A phenylalanine on a helix of the target, a bacterial YCII-related domain-containing protein, sits at the centre of this binding site. Nearby lies a helical stretch rich in glutamate and lysine. The binder is a 118-residue nanobody, numbered sequentially along its chain rather than by an antibody scheme.

Target sequence: MFVLILKYVASIEKIDELIPAHRQFLDKYYLRNKFICSGAQVPRTGGIILCNANDKEEVKQIIAEDPFYIFKVAKYDILEFIPSKYAPDFESFI

Starting nanobody: QVQLVESGGGLVQAGGSLRLSCAASGSTFNIDYMGWYRQAPGKERELVAAILSDTGRTYYADSVKGRFTISRDNAKNTVYLQMNSLKPEDTAVYYCAANVEDEKSNYWGQGTQVTVSS

The predicted pose of the binder on its target:
């Protein structure tokens, strides 16, 4: 399972102009059951995506489609972990 | 400083075509990408298509893929949006935008109206 950490490297104004395109990218991968949840960091310095792709190479292919990545307004860190303990209802995302 | 001038908007019937142009002038050598946004009444402004200056890579919103083509004439510092198979949903004000690295905001044209009647 993957935690994707986005760090904004452009102004909030430039980020906001790309948010509708970024949301369309998110919607695509929610529909494909790759994204579990996502949101802005607090304070708003980036975002977080919880993702269950098959492997790290698939994660990189997904990231390459994000307008935030394409237009270089955010950088991604990819953290992989093995969910060894979780709330009972979370099992459906593993 | 970058100035952007759009042209080519108008009224067209569904299934028709239009070609938008955006001429860039001023300090154009630092432009990272140019693109087209659109805004319909009551909707957010959305990126429709863009072309990256360094690679010429193109991007399209899913709603316009296969119908719209962005291109660039580097000699004229001009980008074009060829819009084919137009739908009433494409009705919007279309804005040219230029992104310059290290600047807070995009440069924007004044917009050109595209109206697609059924």
């Amino acid at each position: 399972m993957f935690v994707l950490i986005l760090k904004y490297v452009a102004s909030i104004e430039k980020i906001d102009e790309l948010i509708p395109a970024h949301r369309q990218f998110l919607d695509k991968y929610y529909l494909r059951n790759k994204f579990i949840c996502s949101g802005a960091q607090v304070p708003r310095t980036g975002g977080i995506i919880l993702c269950n792709a098959n492997d790290k190479e698939e994660v990189k292919q997904i990231i390459a489609e994000d307008p935030f990545y394409i237009f270089k307004v955010a950088k991604y860190d990819i953290l992989e972990f093995i969910p060894s303990k979780y709330a009972p209802d979370f099992e459906s995302f593993i | 400083q970058v100035q952007l001038v759009e042209s080519g908007g108008g009224l067209v019937q569904a299934g028709g075509s239009l070609r938008l142009s955006c001429a860039a002038s001023g300090s154009t050598f630092n432009i990272d990408y140019m693109g087209w946004y659109r805004q319909a009444p009551g909707k957010e402004r959305e990126l429709v298509a863009a072309i990256l200056s360094d690679t010429g890579r193109t991007y399209y919103a899913d709603s316009v893929k296969g119908r719209f083509t962005i291109s660039r004439d580097n000699a004229k510092n001009t980008v074009y949006l060829q819009m084919n198979s137009l739908k009433p949903e494409d009705t919007a004000v279309y804005y040219c935008a230029a992104n310059v690295e290290d600047e807070k905001s995009n440069y924007w044209g004044q917009g050109t109206q595209v109206t697609v009647s059924s």

Every structure and outcome here is computed, with each mutation's effect inferred from prediction rather than measured.

At the start, the nanobody's Tyr33, Leu47, Ala50, Leu52 and Tyr59 gather around the target's Phe71. Its CDR3 loop runs along the target's Ser11, Glu13 and Lys14, while framework residues meet the target's Glu17, Pro20, Arg23 and Gln24. Each candidate mutates the reference, the best nanobody so far, and is compared with it.

## Candidate 1

Q: Is Tyr33Trp/Lys104Glu something I'd regret ordering?

A: No, it is predicted to improve binding. In CDR1, Trp33 rests against the target's Phe71 as the tyrosine did, offering a broader ring. In CDR3, Glu104 keeps the backbone hydrogen bond to the target's Ser11 but loses the lysine's salt bridge with Glu13. Framework Tyr37 gains a hydrogen bond to the backbone of the target's Glu17. Better aromatic packing may outweigh the lost charge pair, but neither mutation is tested alone. Both enter the reference.

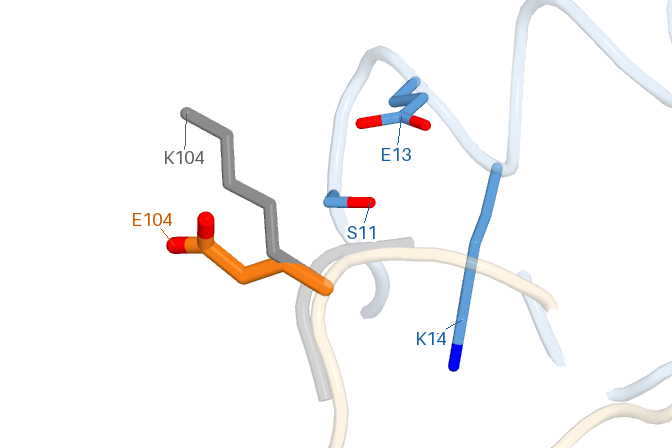
Lys104Glu beside the target's Ser11, Glu13 and Lys14, with the old side chain gray, the new one orange and target residues blue. Only one of the repeated predictions is pictured each time, with dashes for its possible hydrogen bonds; the description keeps to bonds found in a majority of the models.

## Candidate 2

Q: Is the nanobody improved by Asn106Asp?

A: It appears not; predicted binding is far worse. Asn106, in CDR3, hydrogen-bonds to the target's Glu17, and with aspartate there the complex cannot be modelled reliably. The shapes are nearly identical, so charge is the likely cause: an amide that can donate a hydrogen bond becomes a carboxylate facing another carboxylate.

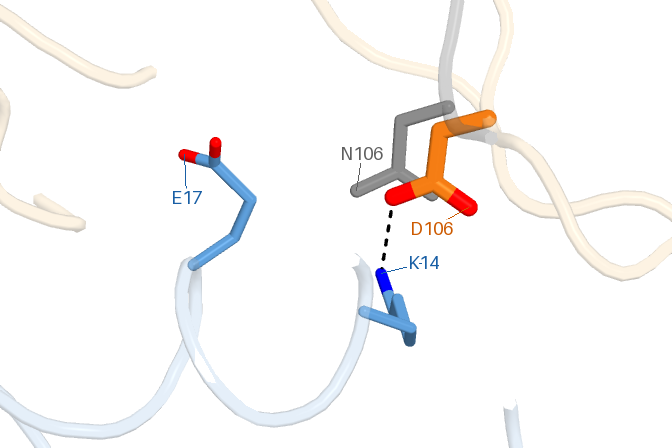
Asn106Asp near the target's Lys14 and Glu17.

## Candidate 3

Q: Claim: Leu52Pro/Asn106Phe binds better than the reference. Agree or disagree?

A: Disagree; it is expected to bind worse. In CDR2, Leu52 lies against the target's Phe71, whereas proline makes no consistent contact. Phe106 trades the hydrogen bond to the target's Glu17 for packing against Lys14, Glu17 and Leu18. The nanobody's Leu47 also reaches the target's Ala21, and its Asn99 bonds to the target's Lys14. These additions apparently fail to cover the losses, though the blame cannot be divided between the mutations.

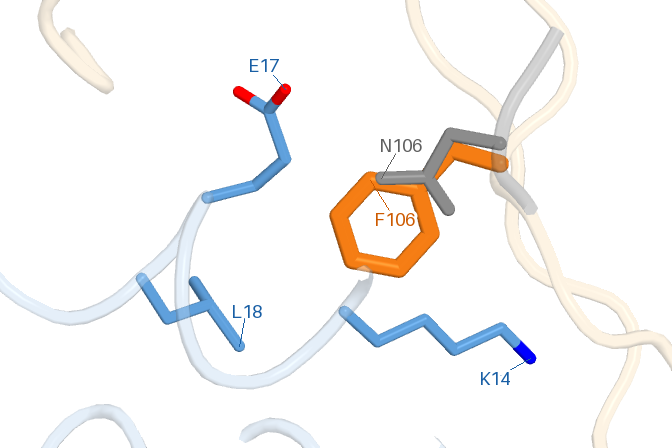
Asn106Phe among the target's Lys14, Glu17 and Leu18.

## Candidate 4

Q: Would I regret ordering Arg57Pro?

A: Probably; computed binding gets much worse. Arg57, in CDR2, hydrogen-bonds to the backbone of the target's Ala64 and leans on Ile70. The variant has no dependable docked position. Proline lacks both the reach and the hydrogen-bond donors of arginine, and its ring may also distort the loop.

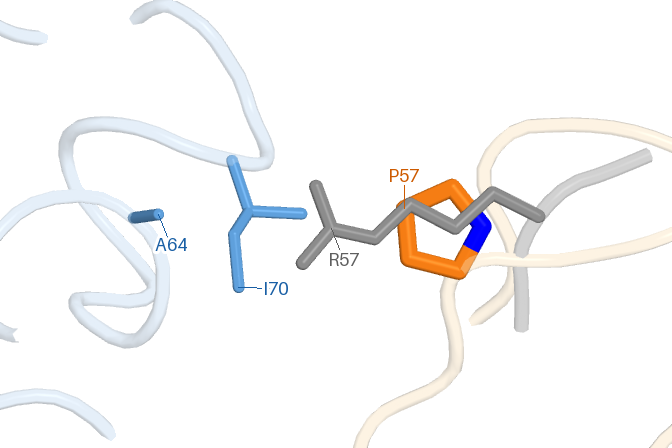
Arg57Pro with the target's Ala64 and Ile70.

## Candidate 5

Q: Does Tyr59Arg improve the nanobody?

A: It seems not; predicted binding falls sharply. The ring of Tyr59, in CDR2, covers the target's Pro67 and Phe71, and with arginine the placement of the nanobody becomes uncertain. A flexible, charged side chain is probably a poor substitute for a flat ring on this nonpolar patch.

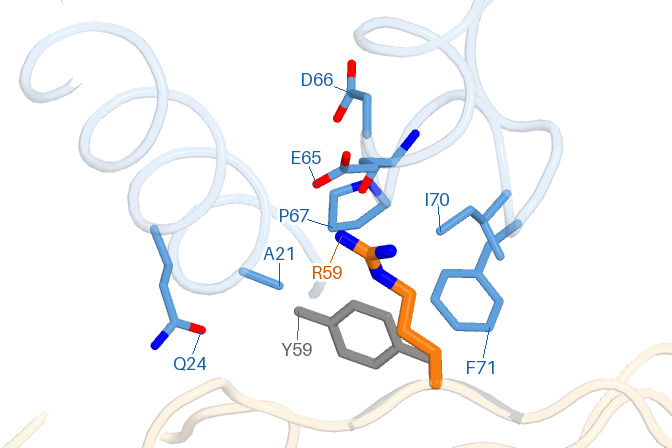
Tyr59Arg laid onto the earlier design's pose, near target residues including Pro67, Ile70 and Phe71.

## Candidate 6

Q: Claim: Trp33Leu/Arg57Met beats the reference. Agree or disagree?

A: Disagree; it is predicted to bind far worse, and no trustworthy complex emerges. Leucine removes the CDR1 ring that meets the target's Phe71. Methionine keeps some of arginine's length but cannot replace its hydrogen bond to the target's Ala64. Either loss could matter, and the pair does not separate them.

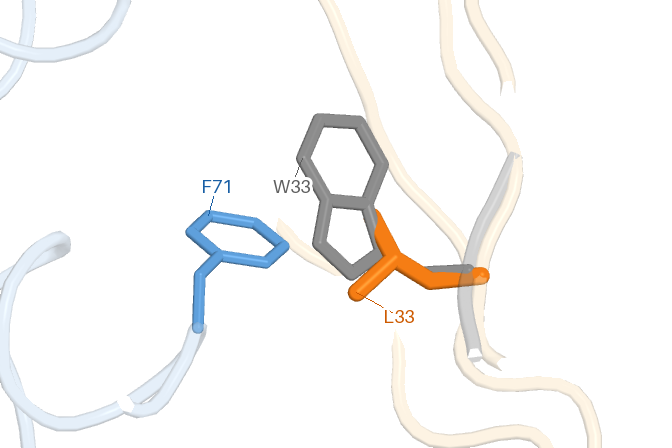
Trp33Leu laid onto the earlier design's pose, beside the target's Phe71.

## Candidate 7

Q: Is Arg57Ile an order I'd regret?

A: Probably; modelled binding gets worse. Isoleucine might seem a natural partner for the target's Ile70, yet it keeps neither that contact nor the bond to Ala64, and finds no lasting replacement. Taken with the proline and methionine variants, this suggests that position 57 needs length and a hydrogen-bonding tip.

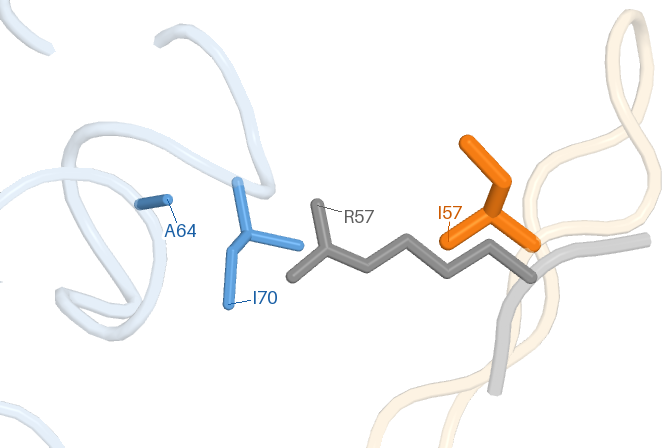
Arg57Ile with the target's Ala64 and Ile70.

## Candidate 8

Q: Is the nanobody improved by Asp54Glu?

A: It appears not; predicted binding hardly changes. Asp54, in CDR2, forms a salt bridge with Lys72 in a target loop, while the longer glutamate only grazes that lysine. Loosening the pair costs little, perhaps because water competes for charges at the edge of an interface. The reference keeps Asp54.

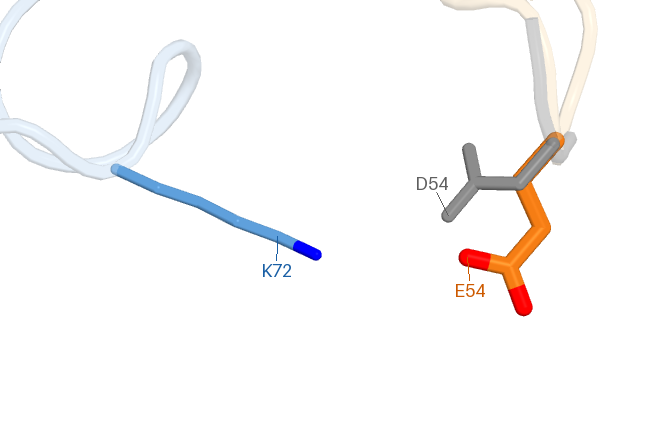
Asp54Glu beside the target's Lys72.

## Candidate 9

Q: Claim: Ala50Phe/Tyr59Leu is a better binder than the reference. Agree or disagree?

A: Disagree; its computed binding is far worse. Both original CDR2 residues touch the target's Phe71, and Tyr59 also meets Pro67. The variant cannot be docked with any certainty. Phenylalanine may crowd a space that fits a methyl group, and leucine may cover less than the tyrosine ring, but their effects are entangled.

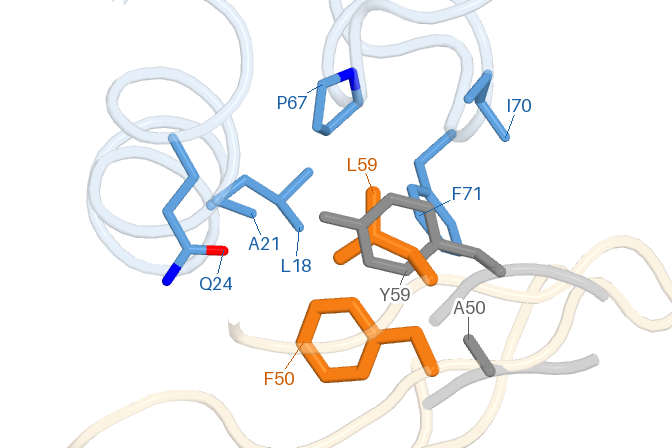
Ala50Phe/Tyr59Leu near target residues including Leu18, Ala21, Pro67 and Phe71.

## Candidate 10

Q: Would I be sorry to have ordered Ala50Gln?

A: Probably; binding is expected to get much worse. Changing this alanine alone is enough to leave the complex poorly defined. Its methyl group lies directly against the target's Phe71, where glutamine would likely add unwanted bulk and bury a polar amide.

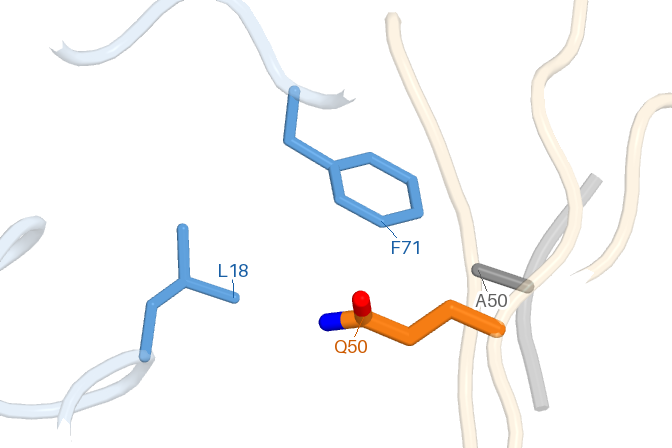
Ala50Gln near the target's Leu18 and Phe71.

## Candidate 11

Q: Does Leu52Arg make a better nanobody?

A: It appears not; predicted binding worsens. Arginine retains leucine's contact with the target's Phe71, adds a hydrogen bond to the backbone of Ile70 and lies along Lys72. The nanobody's Leu47 also picks up the target's Ala21. However, the new positive charge sits close to that of Lys72, and repulsion plausibly outweighs the added contacts.

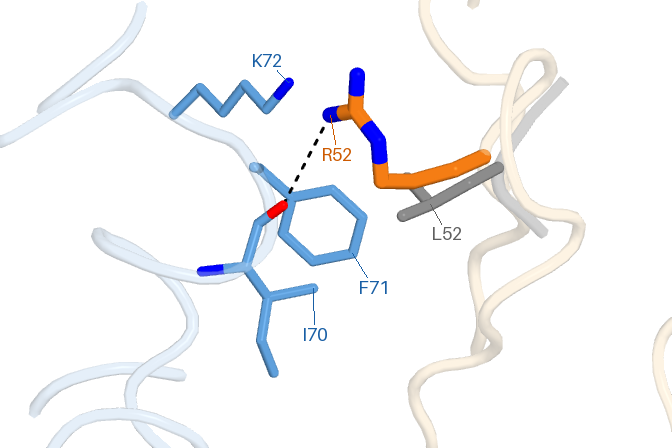
Leu52Arg among the target's Ile70, Phe71 and Lys72.

## Candidate 12

Q: Claim: Asn99Pro outperforms the reference. Agree or disagree?

A: Disagree; it is predicted to bind far worse, with no reliable binding arrangement. Asn99 only brushes the target's Lys14, so its contacts do not explain so large a drop. Proline may reshape CDR3, whose Val100 and Glu103 hold that lysine through backbone hydrogen bonds.

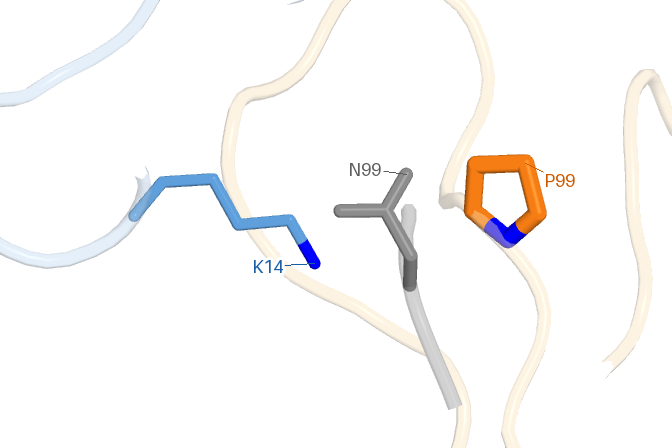
Asn99Pro beside the target's Lys14.

## Candidate 13

Q: Is Ala50Thr something I'd regret ordering?

A: Probably; computed binding gets far worse. Threonine is only modestly larger than the alanine touching the target's Phe71, yet the nanobody no longer settles convincingly on the target. Phenylalanine, glutamine and threonine differ in chemistry but all add volume, which suggests that position 50 has very little room.

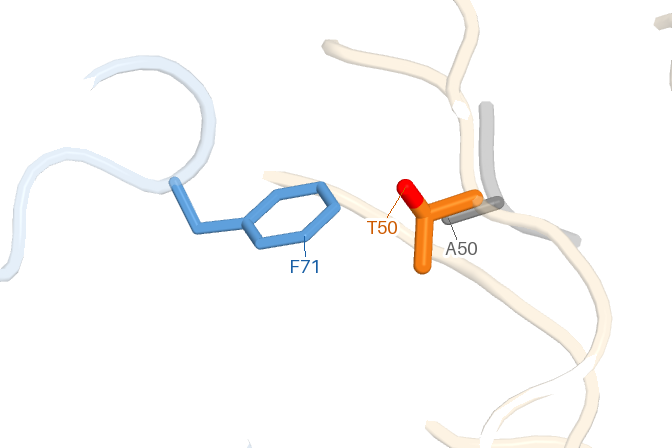
Ala50Thr beside the target's Phe71.

## Candidate 14

Q: Is the nanobody improved by Ser105Arg?

A: Apparently not; predicted binding stays about the same. Ser105, in CDR3, hydrogen-bonds to the target's Glu13, and arginine instead lies against it and forms a salt bridge. The charges match, but the cost of pinning down a long, well-hydrated side chain may cancel the benefit. Serine stays.

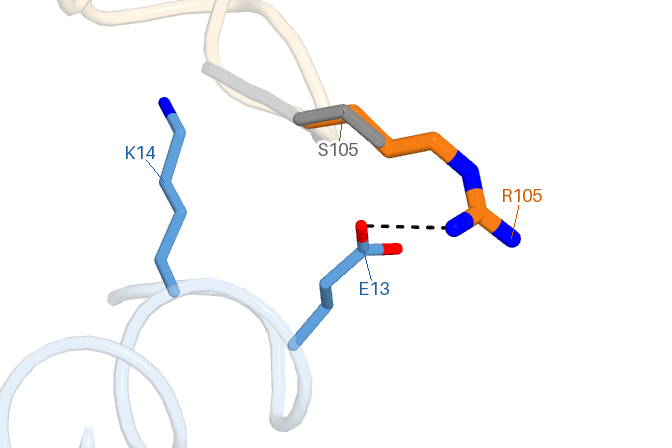
Ser105Arg near the target's Glu13 and Lys14.

## Candidate 15

Q: Claim: Glu104Thr/Asn106Lys binds better than the reference. Agree or disagree?

A: Disagree; it is expected to bind far worse. In the reference, the Glu104 backbone bonds to the target's Ser11 and Asn106 bonds to the target's Glu17. The variant yields no credible complex. Lysine could in principle pair with Glu17, and threonine could keep a backbone bond, so the contacts leave this result unexplained and neither mutation can be singled out.

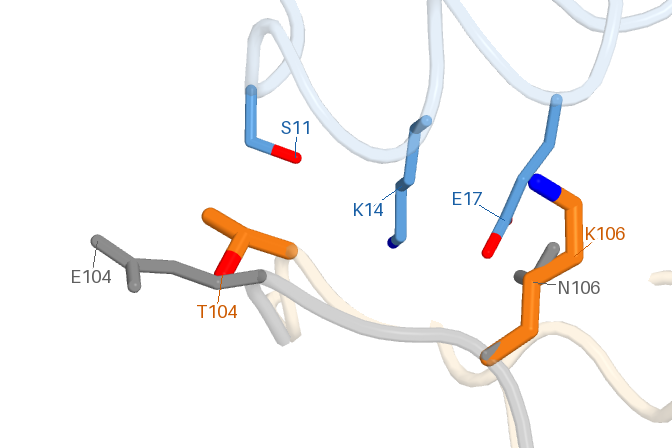
Glu104Thr/Asn106Lys laid onto the earlier design's pose, near the target's Ser11, Lys14 and Glu17.

## Candidate 16

Q: Would I regret ordering Asn106Arg?

A: No, predicted binding improves. Asparagine's hydrogen bond to the target's Glu17 becomes a salt bridge. Arginine also bonds to the backbone of the target's Lys14 and lies against Lys14 and Leu18, while the nanobody's Asn99 gains a hydrogen bond to that lysine.

Arginine seems to combine the packing seen with phenylalanine and the charge complementarity that aspartate lacks. The lysine variant cautions that positive charge alone may not suffice, although it carried a second mutation. Arg106 joins the reference.

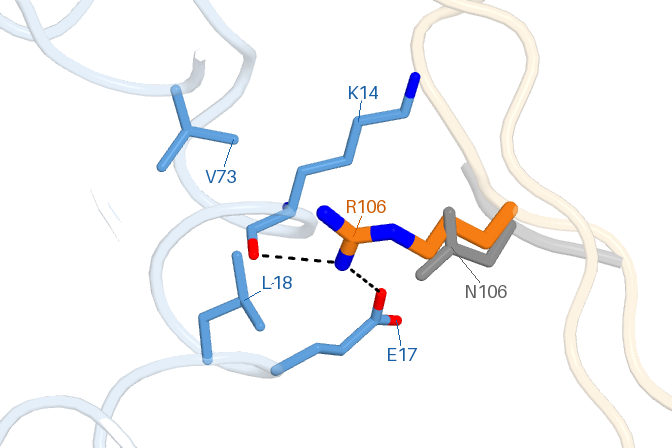
Asn106Arg among the target's Lys14, Glu17, Leu18 and Val73.

## Candidate 17

Q: Does Asn99Tyr improve the nanobody?

A: It appears not; modelled binding drops steeply. Asn99 now hydrogen-bonds to the target's Lys14, and with tyrosine the docking becomes unreliable. The ring may disrupt that bond or crowd its neighbours. Together with proline, it suggests that this part of CDR3 suits a compact polar residue.

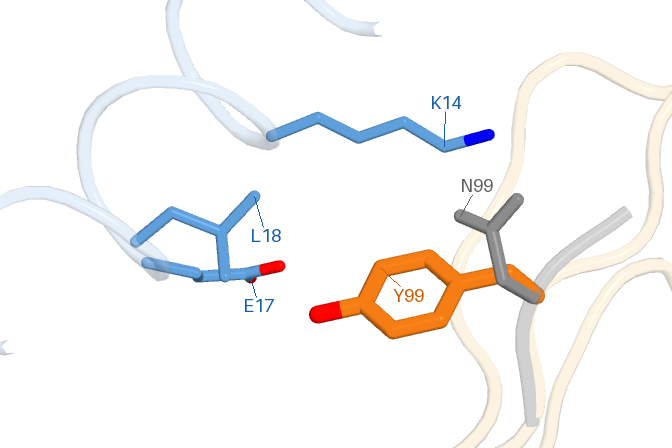
Asn99Tyr laid onto the earlier design's pose, near the target's Lys14, Glu17 and Leu18.

## Candidate 18

Q: Claim: Tyr59Trp is a better binder than the reference. Agree or disagree?

A: Agree, it is predicted to bind better. In the current reference, Tyr59 touches the target's Pro67, Ile70 and Phe71. Tryptophan gives up Ile70, keeps the others and extends to Ala21. In the framework, Glu46 now meets the target's Pro20, and Asp62 hydrogen-bonds to the target's Gln24. A broad aromatic face probably spans this nonpolar patch well, consistent with the poor showing of the arginine and leucine variants. Trp59 is carried forward.

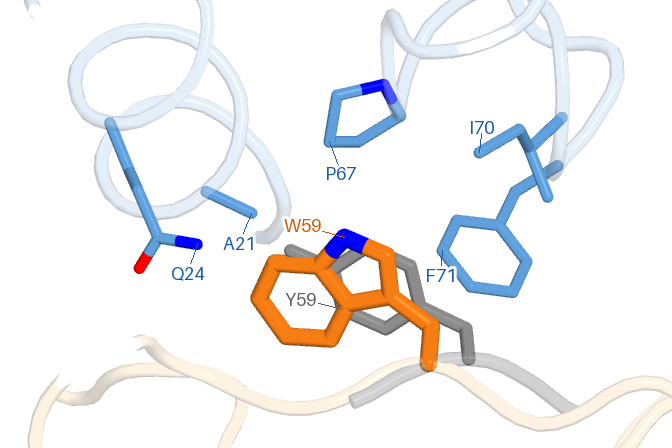
Tyr59Trp among the target's Ala21, Gln24, Pro67, Ile70 and Phe71.

## Candidate 19

Q: Is Glu101Tyr an order I'd regret?

A: Probably; predicted binding gets far worse, and the nanobody's position becomes doubtful. Glu101, in CDR3, makes only glancing contact with the target's Lys14 and Lys72, which does little to explain the result. Its negative charge may attract both lysines from a distance, or the residue may help shape the loop.

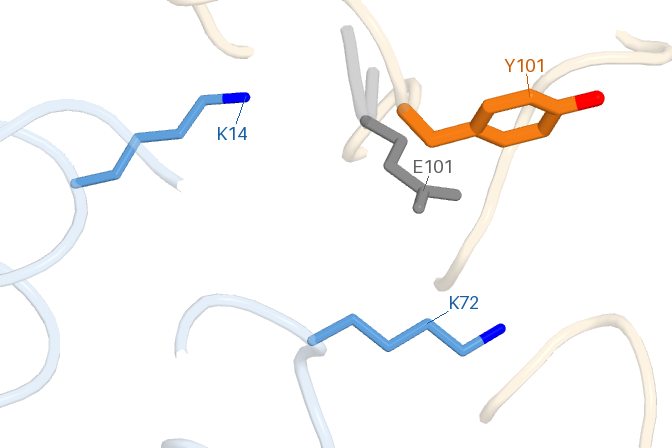
Glu101Tyr near the target's Lys14 and Lys72.

## The resulting design

The best design is candidate 18, which carries Tyr33Trp/Tyr59Trp/Lys104Glu/Asn106Arg. It is predicted to bind far better than the starting nanobody, and its interface is modelled with confidence.

Final nanobody: QVQLVESGGGLVQAGGSLRLSCAASGSTFNIDWMGWYRQAPGKERELVAAILSDTGRTWYADSVKGRFTISRDNAKNTVYLQMNSLKPEDTAVYYCAANVEDEESRYWGQGTQVTVSS

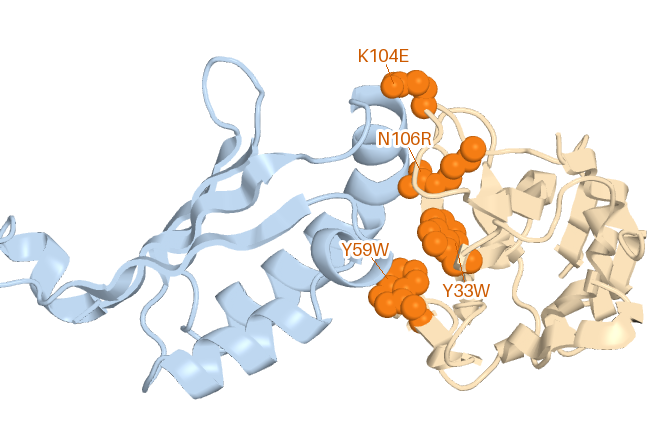
The whole final complex, with the target pale blue, the nanobody pale orange and side chains that differ from the start as orange spheres.

## What this target wants

The predictions favor a close-fitting nonpolar cradle for the target's Phe71. The nanobody supplies it with tryptophan at 59, leucines at 47 and 52, a small alanine at 50, and an aromatic ring at 33, where tryptophan's own contribution is not isolated. Alongside, the long Arg57 reaches the backbone of the target's Ala64.

On the target's charged helix, they favor arginine at nanobody position 106, pairing with Glu17 and lying against Lys14 and Leu18. They also favor keeping Asn99 and Glu101 in a CDR3 whose backbone bonds to the target's Ser11 and Lys14. Salt bridges from nanobody positions 54 and 105 seem to matter little.

The changes to avoid, by these predictions, are added bulk at 50, loss of the ring at 59, nonpolar replacements at 57, tyrosine at 99 or 101, and proline at the loop positions tried. Like charges also fare poorly, whether an acid at 106 facing the target's Glu17 or a base at 52 beside its Lys72.